# A helical minibinder against a DUF5615 domain

## The starting interface

The starting design was a 69-residue minibinder whose two helices and connecting loop lay against a DUF5615 domain-containing protein from Halobacteriales. All structures and outcomes described here were computed, and none was tested experimentally.

Target sequence: MERLSLLVDEHVPRVFTGALRSTGFDVTTAQERYGQESVDSSILDDCAETGTVVLTNDRDFVRMANERDHAGVVMYTDRRFRLDDPTNAAGALVEMNRYYSKDGMANTVEWLDNWR

Starting binder: MSRRERRRRREREIEKEIAAANKEFMRLLRAIGGRRVALFGSSPAEREIFRAHRKLSDLRYKLLAVDEE

Predicted complex (target, then binder):
């Protein structure tokens, strides 16, 4: 089963990104790729070109996703992931990936909270 | 009841609807097994899954709108 390629924003805890990498996801952080002066719309456009899903808690990505083509946006809420075991959060994404391929994520907004 | 309390009541009501919609979505999804890898198809069962997912997504957007108030 092909794992999704993920771009995570700077607000995603490092423990969570570590858990994602351990389960086999290709994970890049926005900070590592773009630094602190990145523009969210440029990030979403770049990800659309590379087939990369954006994992974020920022509502602005959800709004932008409704206005432009993208390779997928997965939203999560801070309270749920800050209170949950990072392994459980990564497990939710693995479960989601069983039903969503890269192609299936195109122009899709999904809430990771739905997969707990 | 204060404005803050009314907003929190609305949030709790939407969260209850989300929980129920999420449970129904998952029930329908798991009933067809894990064989669907890419997309929701056009069979009656798959259309039912799509409608349940759409309802769930609509509720998620509704909750976002309340949080912005």
């Amino acid at each position: 089963m092909e794992r999704l390629s993920l771009l995570v924003d700077e607000h995603v805890p490092r423990v969570f990104t570590g858990a994602l990498r351990s389960t086999g996801f290709d994970v890049t952080t926005a900070q590592e790729r773009y630094g602190q002066e990145s523009v969210d719309s440029s990030i979403l456009d770049d990800c659309a070109e590379t087939g990369t899903v954006v994992l974020t808690n920022d509502r602005d990505f959800v709004r932008m996703a409704n206005e432009r083509d993208h390779a997928g946006v997965v939203m999560y809420t801070d309270r749920r992931f800050r209170l949950d075991d990072p392994t459980n959060a990564a497990g939710a994404l693995v479960e989601m990936n069983r039903y969503y391929s890269k192609d299936g994520m195109a122009n899709t907004v999904e809430w990771l909270d739905n997969w707990r | 009841m204060s404005r803050r309390e009314r907003r929190r009541r609305r949030e709790r009501e939407i969260e209850k609807e989300i929980a129920a919609a999420n449970k129904e979505f998952m029930r329908l999804l798991r009933a067809i097994g894990g064989r669907r890898v890419a997309l929701f198809g056009s069979s009656p069962a798959e259309r039912e899954i799509f409608r349940a997912h759409r309802k769930l997504s609509d509720l998620r957007y509704k909750l976002l709108a309340v949080d912005e108030e």

The binder's first helix rested Phe25, Met26 and Leu29 on target Trp115, while Phe40 in the loop met target Tyr100. The second helix ran past target Glu110, Trp111 and Asn114, ending in salt bridges to target Arg59 and Arg63. Every mutation was in the binder, and each variant was compared with its parent, the best design up to that point.

## The Trp111 face and its surroundings

The first variant was Arg36Lys+Phe50Gly+Ser57Met. Arg36 had grazed target Arg98 and Tyr99, Ser57 had grazed target Trp111, and Phe50 had no lasting contact. The variant was predicted to bind more tightly and became the parent. In a shifted pose, Met57 packed against target Glu110 and Trp111, and binder Leu39 reached target Tyr100 and Trp115. Lys36 and Gly50 made no persistent contact. Methionine plausibly covered surface that serine could not reach, although its contribution was not isolated.

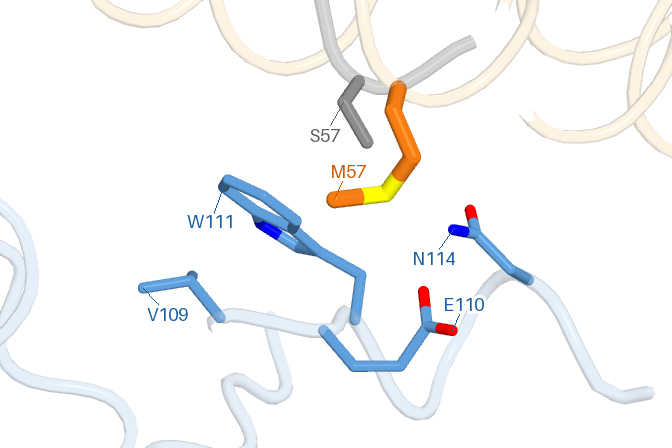
Ser57Met beside target Glu110 and Trp111, with the old side chain gray, the new one orange and target residues blue. Throughout, dashed lines are the polar contacts of just the one model drawn; a bond that most other predictions lack is treated as absent in the text.

Leu39Val+Met57Val shortened Leu39, which lay against target Tyr99, Tyr100 and Trp115, and Met57, which covered target Glu110 and Trp111. Benchmarked against the parent, it ranked lower for predicted binding. The pose moved, Val39 left the aromatic cluster, and Val57 retained only Trp111, suggesting that valine lacked the necessary reach.

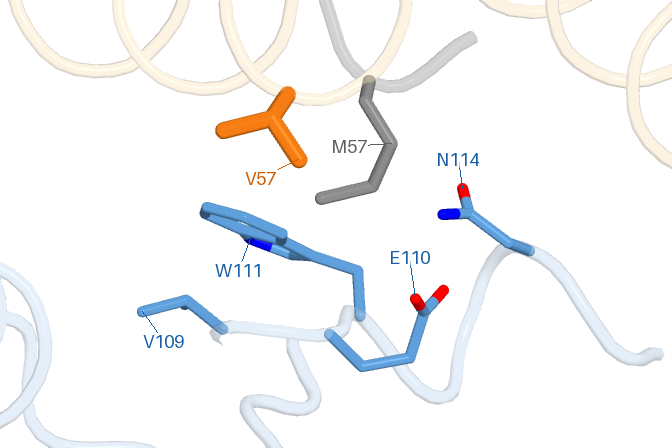
Met57Val near target Val109, Glu110 and Trp111.

Met26His+Ala38Asn altered Met26, which packed on target Trp115 and Arg116, and Ala38, which had no stable contact. It gave a roughly equivalent predicted binder, and the parent was kept. His26 preserved the packing and hydrogen-bonded to the target backbone at Asn114 and Arg116, while Asn38 remained unengaged. Binder Asn22 lost its own backbone bond to target Asn114, perhaps offsetting the gain.

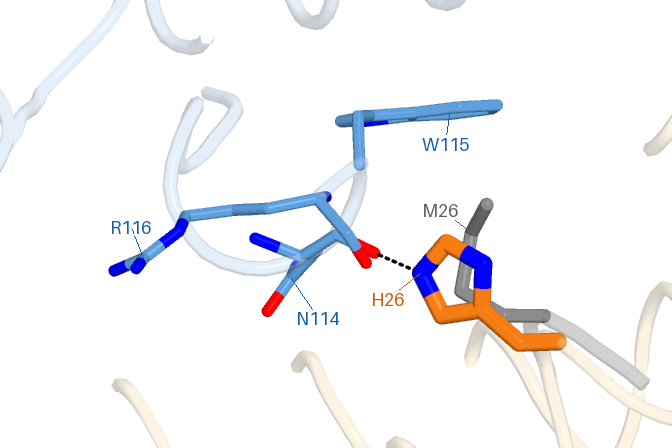
Met26His beside target Asn114, Trp115 and Arg116.

His53Arg+Tyr61Leu replaced the histidine bonded to target Glu110 and the tyrosine lying on target Val62 and Trp111. The prediction classed it as strongly affinity-reducing. In an altered pose, Arg53 formed a salt bridge with Glu110 and hydrogen bonds to target Tyr100 and the Val109 backbone, but Leu61 only brushed its partners. The added polar contacts apparently could not compensate for lost packing.

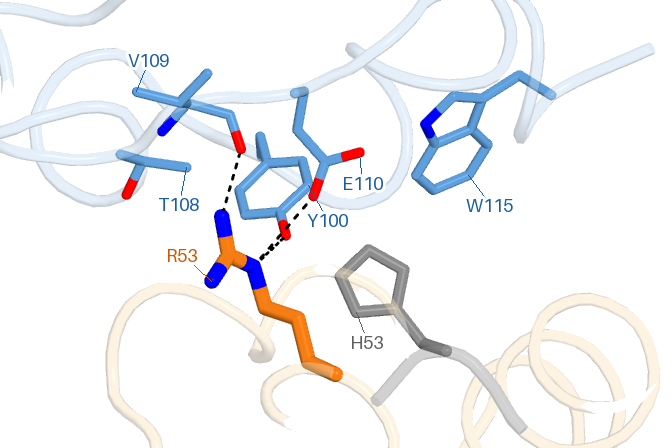
His53Arg among target Tyr100, Val109 and Glu110.

Ala38Asn+His53Gln+Arg60His changed the unengaged Ala38, the Glu110 partner His53, and Arg60, which lay on target Trp111 and bonded to target Asn114. This amounted to a predicted loss for binding. Gln53 and His60 kept similar partners, but the pose shifted, and binder Leu39 and Leu64 lost target Trp115 and Val62, respectively. The cost may have lain in this looser surrounding fit.

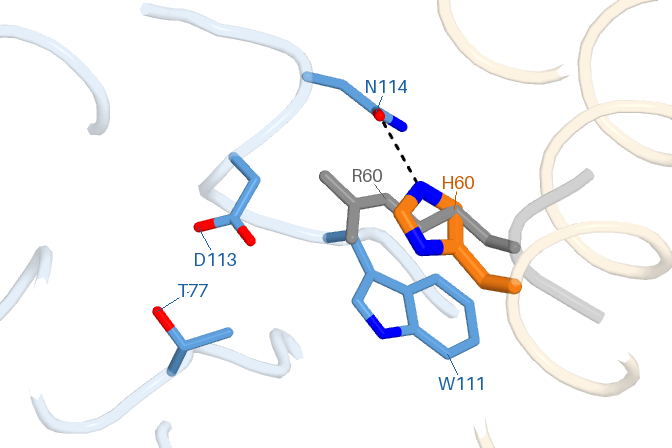
Arg60His beside target Trp111, Asp113 and Asn114.

## Around Tyr99, Tyr100 and Trp115

Phe25Arg+Leu29Glu+Arg60Leu put charges in place of Phe25, on target Trp115, and Leu29, on target Tyr99 and Trp115, and removed the arginine at target Trp111 and Asn114. It was expected to bind far less tightly than the parent. No reliable pose emerged, though charged groups would probably be costly to bury against this aromatic patch.

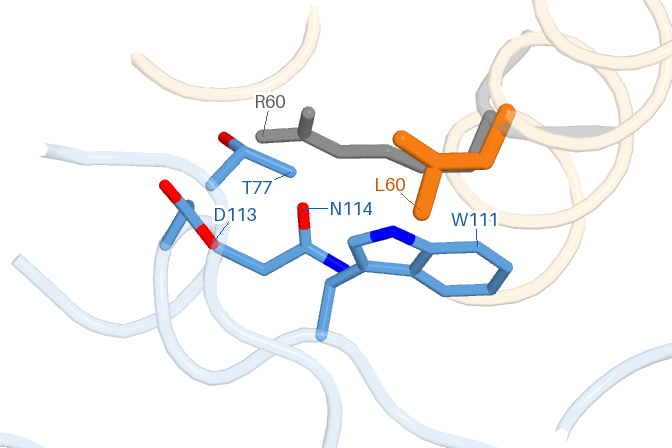
Arg60Leu, overlaid on the parent's pose, near target Trp111 and Asn114.

In Phe40Leu+His53Asn+Leu64Trp, the original residues had contacted target Tyr100 (Phe40), Glu110 (His53), and Arg59, Val62 and Trp111 (Leu64). The variant ranked far below the parent for predicted binding. Leu40 made no lasting contact, Asn53 kept the Glu110 bond, and Trp64 exchanged Trp111 for target Arg63. Binder Leu39 and Glu68 also lost packing, possibly because the bulky indole disturbed the fit.

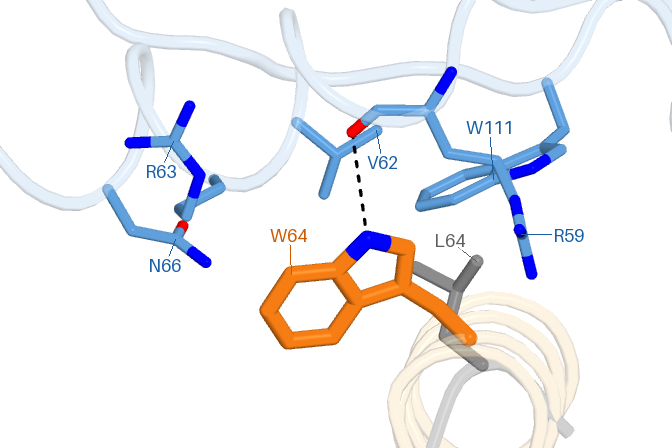
Leu64Trp among target Arg59, Val62, Arg63 and Trp111.

Met26Trp+Phe40Val enlarged the residue on target Trp115 and Arg116 and shrank the one on target Tyr100. It made a much poorer predicted binder, which could not be placed with confidence. Crowding by tryptophan was one possible cause, since the smaller histidine had been tolerated at position 26.

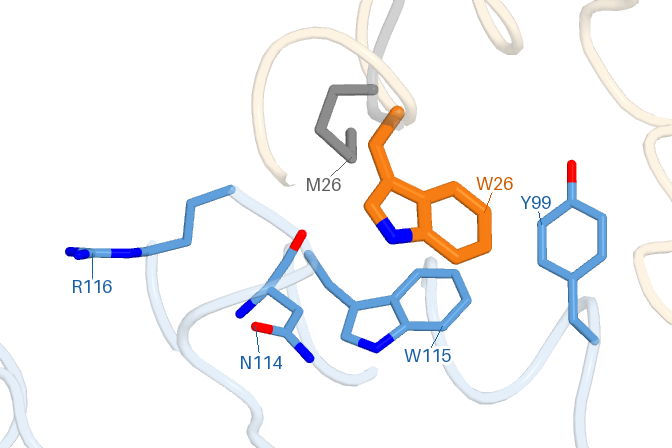
Met26Trp, superposed on the parent's pose, beside target Trp115 and Arg116.

Phe25Gln+Leu29Met+Leu64Ala changed both Phe25 and Leu29 on the target's Trp115 patch, together with Leu64 on target Arg59, Val62 and Trp111. It was classed as sharply reducing predicted affinity, and its binding position was uncertain. Glutamine and alanine presumably withdrew nonpolar surface from both helices at once.

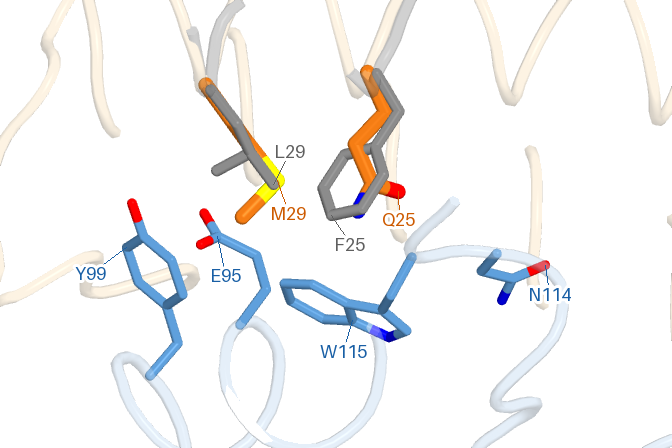
Leu29Met and Phe25Gln, overlaid on the parent's pose, near target Tyr99 and Trp115.

Asn22Tyr+Met26Tyr+Gly34Gln replaced Asn22, bonded to the backbone of target Asn114, Met26, on target Trp115 and Arg116, and Gly34, which skimmed target Arg98. The computed result was a large loss for binding, with no dependable pose. Tyrosines on successive helical turns may have been too bulky, though replacing the loop glycine could also have mattered.

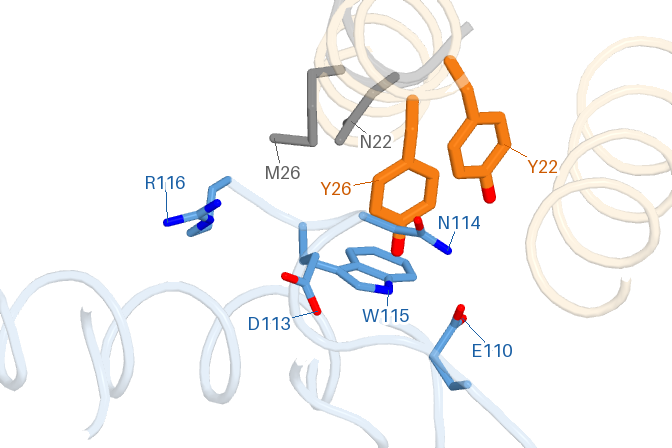
Met26Tyr and Asn22Tyr, superposed on the parent's pose, near target Asn114, Trp115 and Arg116.

Arg30Lys+Val37Ile+Leu56Gln altered residues that had lightly touched target Arg116 (Arg30) and Tyr99 (Val37) or packed on target Asn114 (Leu56). The variant was predicted to bind less tightly. Lys30 grazed Tyr99, Ile37 gained a backbone bond with Tyr99 and packing on it and target Tyr100, and Gln56 bonded to Asn114. However, binder Leu39 and Tyr61 lost target Trp115 and Trp111, respectively, which may have outweighed these additions.

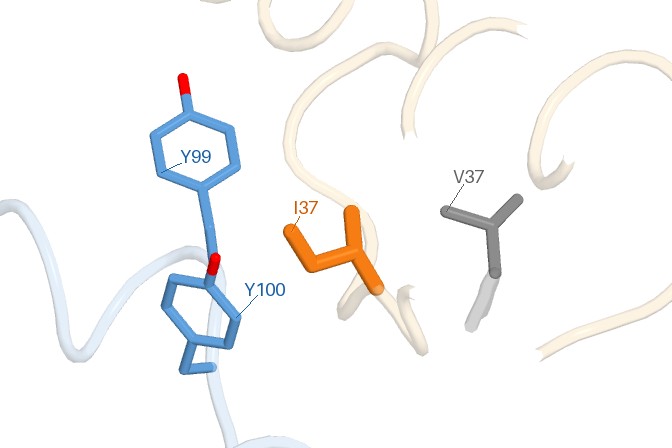
Val37Ile beside target Tyr99 and Tyr100, with the parent laid onto the variant's pose.

## The Arg59 edge and the second helix

Phe40Asn+Asp67Glu replaced the ring on target Tyr100 and lengthened the acid paired with target Arg59. Measured against the parent in prediction, it ranked higher for binding and became the new parent. Glu67 kept the salt bridge, whereas Asn40 had no sustained contact, so the contacts did not explain the gain. Phe40 appeared dispensable, which cautioned against blaming its loss alone for the earlier leucine and valine results.

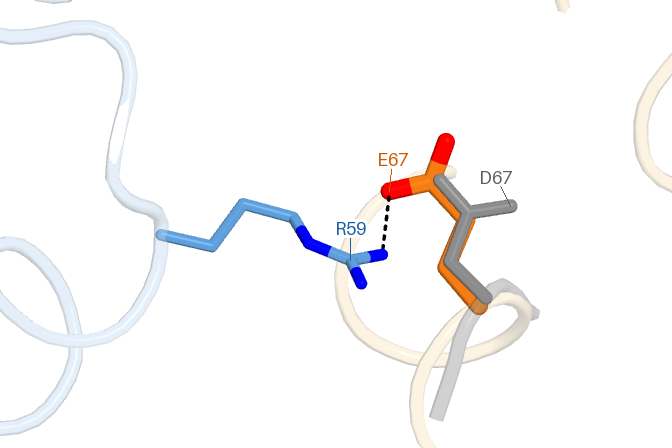
Asp67Glu beside target Arg59.

Met57Trp+Arg60Met+Glu67Gln changed Met57 on target Glu110 and Trp111, Arg60 on target Trp111, Asp113 and Asn114, and Glu67 at target Arg59. It yielded a far poorer predicted binder. Trp57 contacted target Asn66 and Trp111, Met60 kept only Trp111, and Gln67 reduced the salt bridge to a hydrogen bond. The pose shifted and binder Phe25 left target Trp115, suggesting that the disturbance spread across the interface.

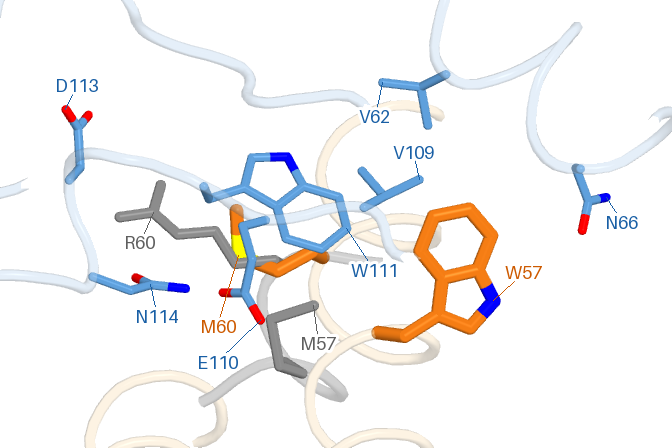
Met57Trp and Arg60Met near target Asn66, Trp111 and Asn114.

Tyr61Arg+Glu67Lys introduced positive charges where Tyr61 had covered target Val62 and Trp111 and Glu67 had paired with target Arg59. The predicted effect was strongly affinity-reducing. In the displaced pose, Arg61 made only glancing contacts and Lys67 none that persisted. Lost ring packing and repulsion from the target's arginines were both plausible causes.

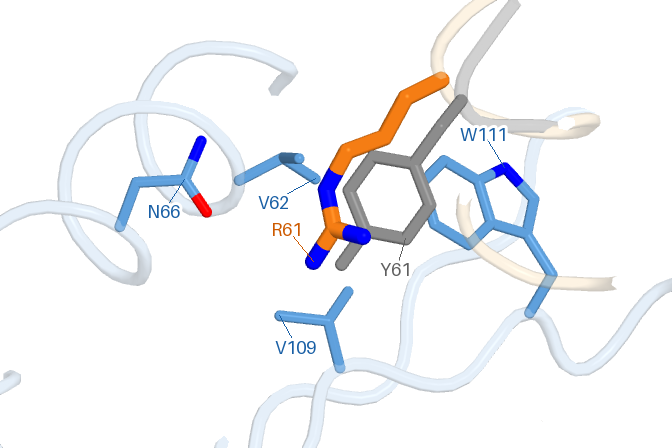
Tyr61Arg among target Val62, Asn66, Val109 and Trp111.

## Packing along both helices

Phe25His+Leu64Trp exchanged the phenylalanine on target Trp115 and the leucine on target Arg59 and Val62. This was a large predicted loss for binding. The binder moved, and His25 left Trp115, merely brushing target Tyr100, while Trp64 added target Arg63 and Trp111. Histidine was probably too small and polar to stand in for phenylalanine, although Trp64 had also appeared in an earlier unfavorable variant.

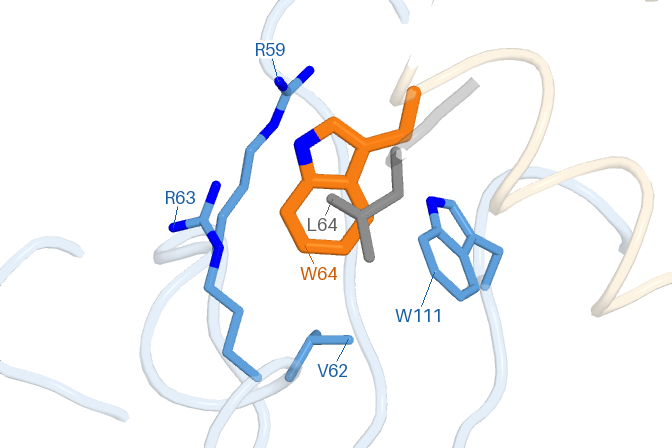
Leu64Trp beside target Arg59, Val62, Arg63 and Trp111.

Phe25Tyr+Met26Val+Leu29Met reworked the first-helix residues on target Trp115, of which Met26 also met target Arg116 and Leu29 target Tyr99. The variant was expected to bind much more weakly. Tyr25 retained Trp115 and bonded to target Tyr100 and Glu110, and Met29 added Tyr100. Val26 scarcely reached the target, however, and binder Val37 and Leu39 lost aromatic partners, so the new bonds seemed a poor exchange for the original packing.

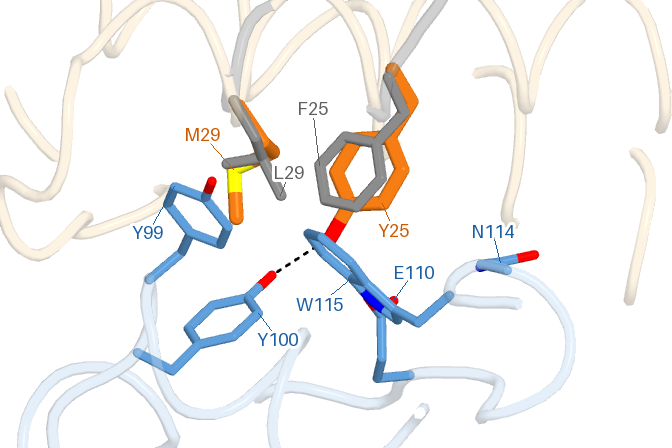
Phe25Tyr and Leu29Met near target Tyr100, Glu110 and Trp115, with the parent laid onto the variant's pose.

His53Gln+Tyr61Gln+Leu64Met replaced the binder's contacts with target Glu110 (His53), Val62 and Trp111 (Tyr61), and Arg59 and Val62 (Leu64). It ranked below the parent for predicted binding. All those partners were retained, and Gln53 and Gln61 added bonds to the target's Val109 backbone and Asn66, respectively. Yet the pose shifted and binder Leu39 lost target Tyr99 and Trp115, a possible source of the decline.

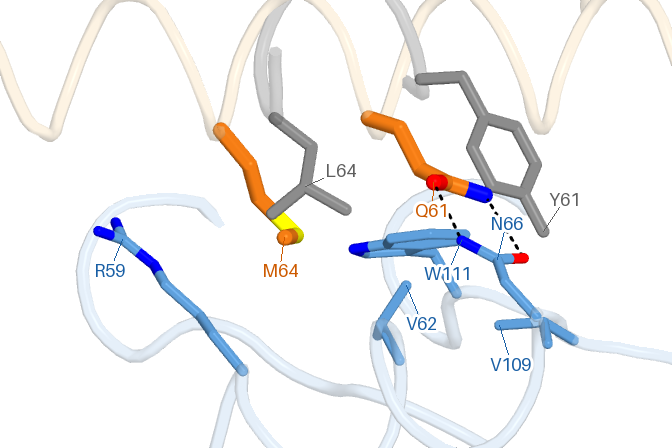
Tyr61Gln and Leu64Met near target Arg59, Val62, Asn66 and Trp111.

## What the target surface favors

The best design was Arg36Lys+Phe50Gly+Ser57Met+Phe40Asn+Asp67Glu, which had a confidently modelled interface and was predicted to bind better than the start.

Final binder: MSRRERRRRREREIEKEIAAANKEFMRLLRAIGGRKVALNGSSPAEREIGRAHRKLMDLRYKLLAVEEE

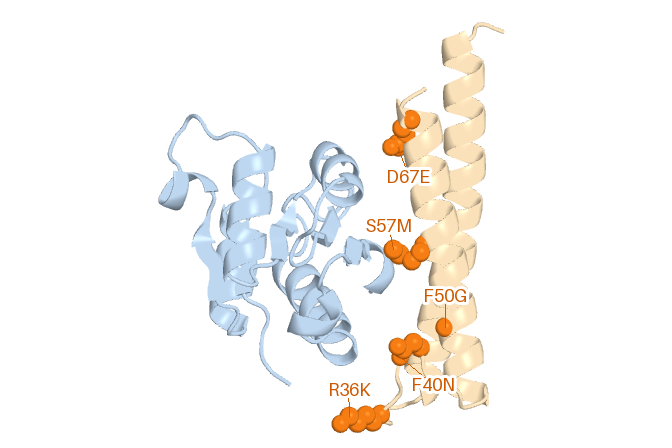
The final complex, with the target pale blue, the binder pale orange and side chains that differ from the start as orange spheres.

Because mutations were always combined, preferences at single positions remain inferences. The predictions favored nonpolar cover for target Tyr99, Tyr100 and Trp115, supplied by binder Phe25, Met26, Leu29, Val37 and Leu39, with histidine tolerated at 26. Along target Trp111 and Val62, they favored a long, flexible Met57, an aromatic Tyr61 and a moderately sized Leu64. The preferred polar contacts joined binder His53 to target Glu110, binder Asn22 and Arg60 to target Asn114, and binder acids at 67 and 68 to target Arg59 and Arg63.

The predictions disfavored charged or polar replacements at 25, 29 and 61, valine at 39 and 57, tryptophan at 26, 57 and 64, and loss of the negative charge at 67. Above all, they disfavored extra hydrogen bonds gained at the expense of packing against the target's Trp111 and Trp115.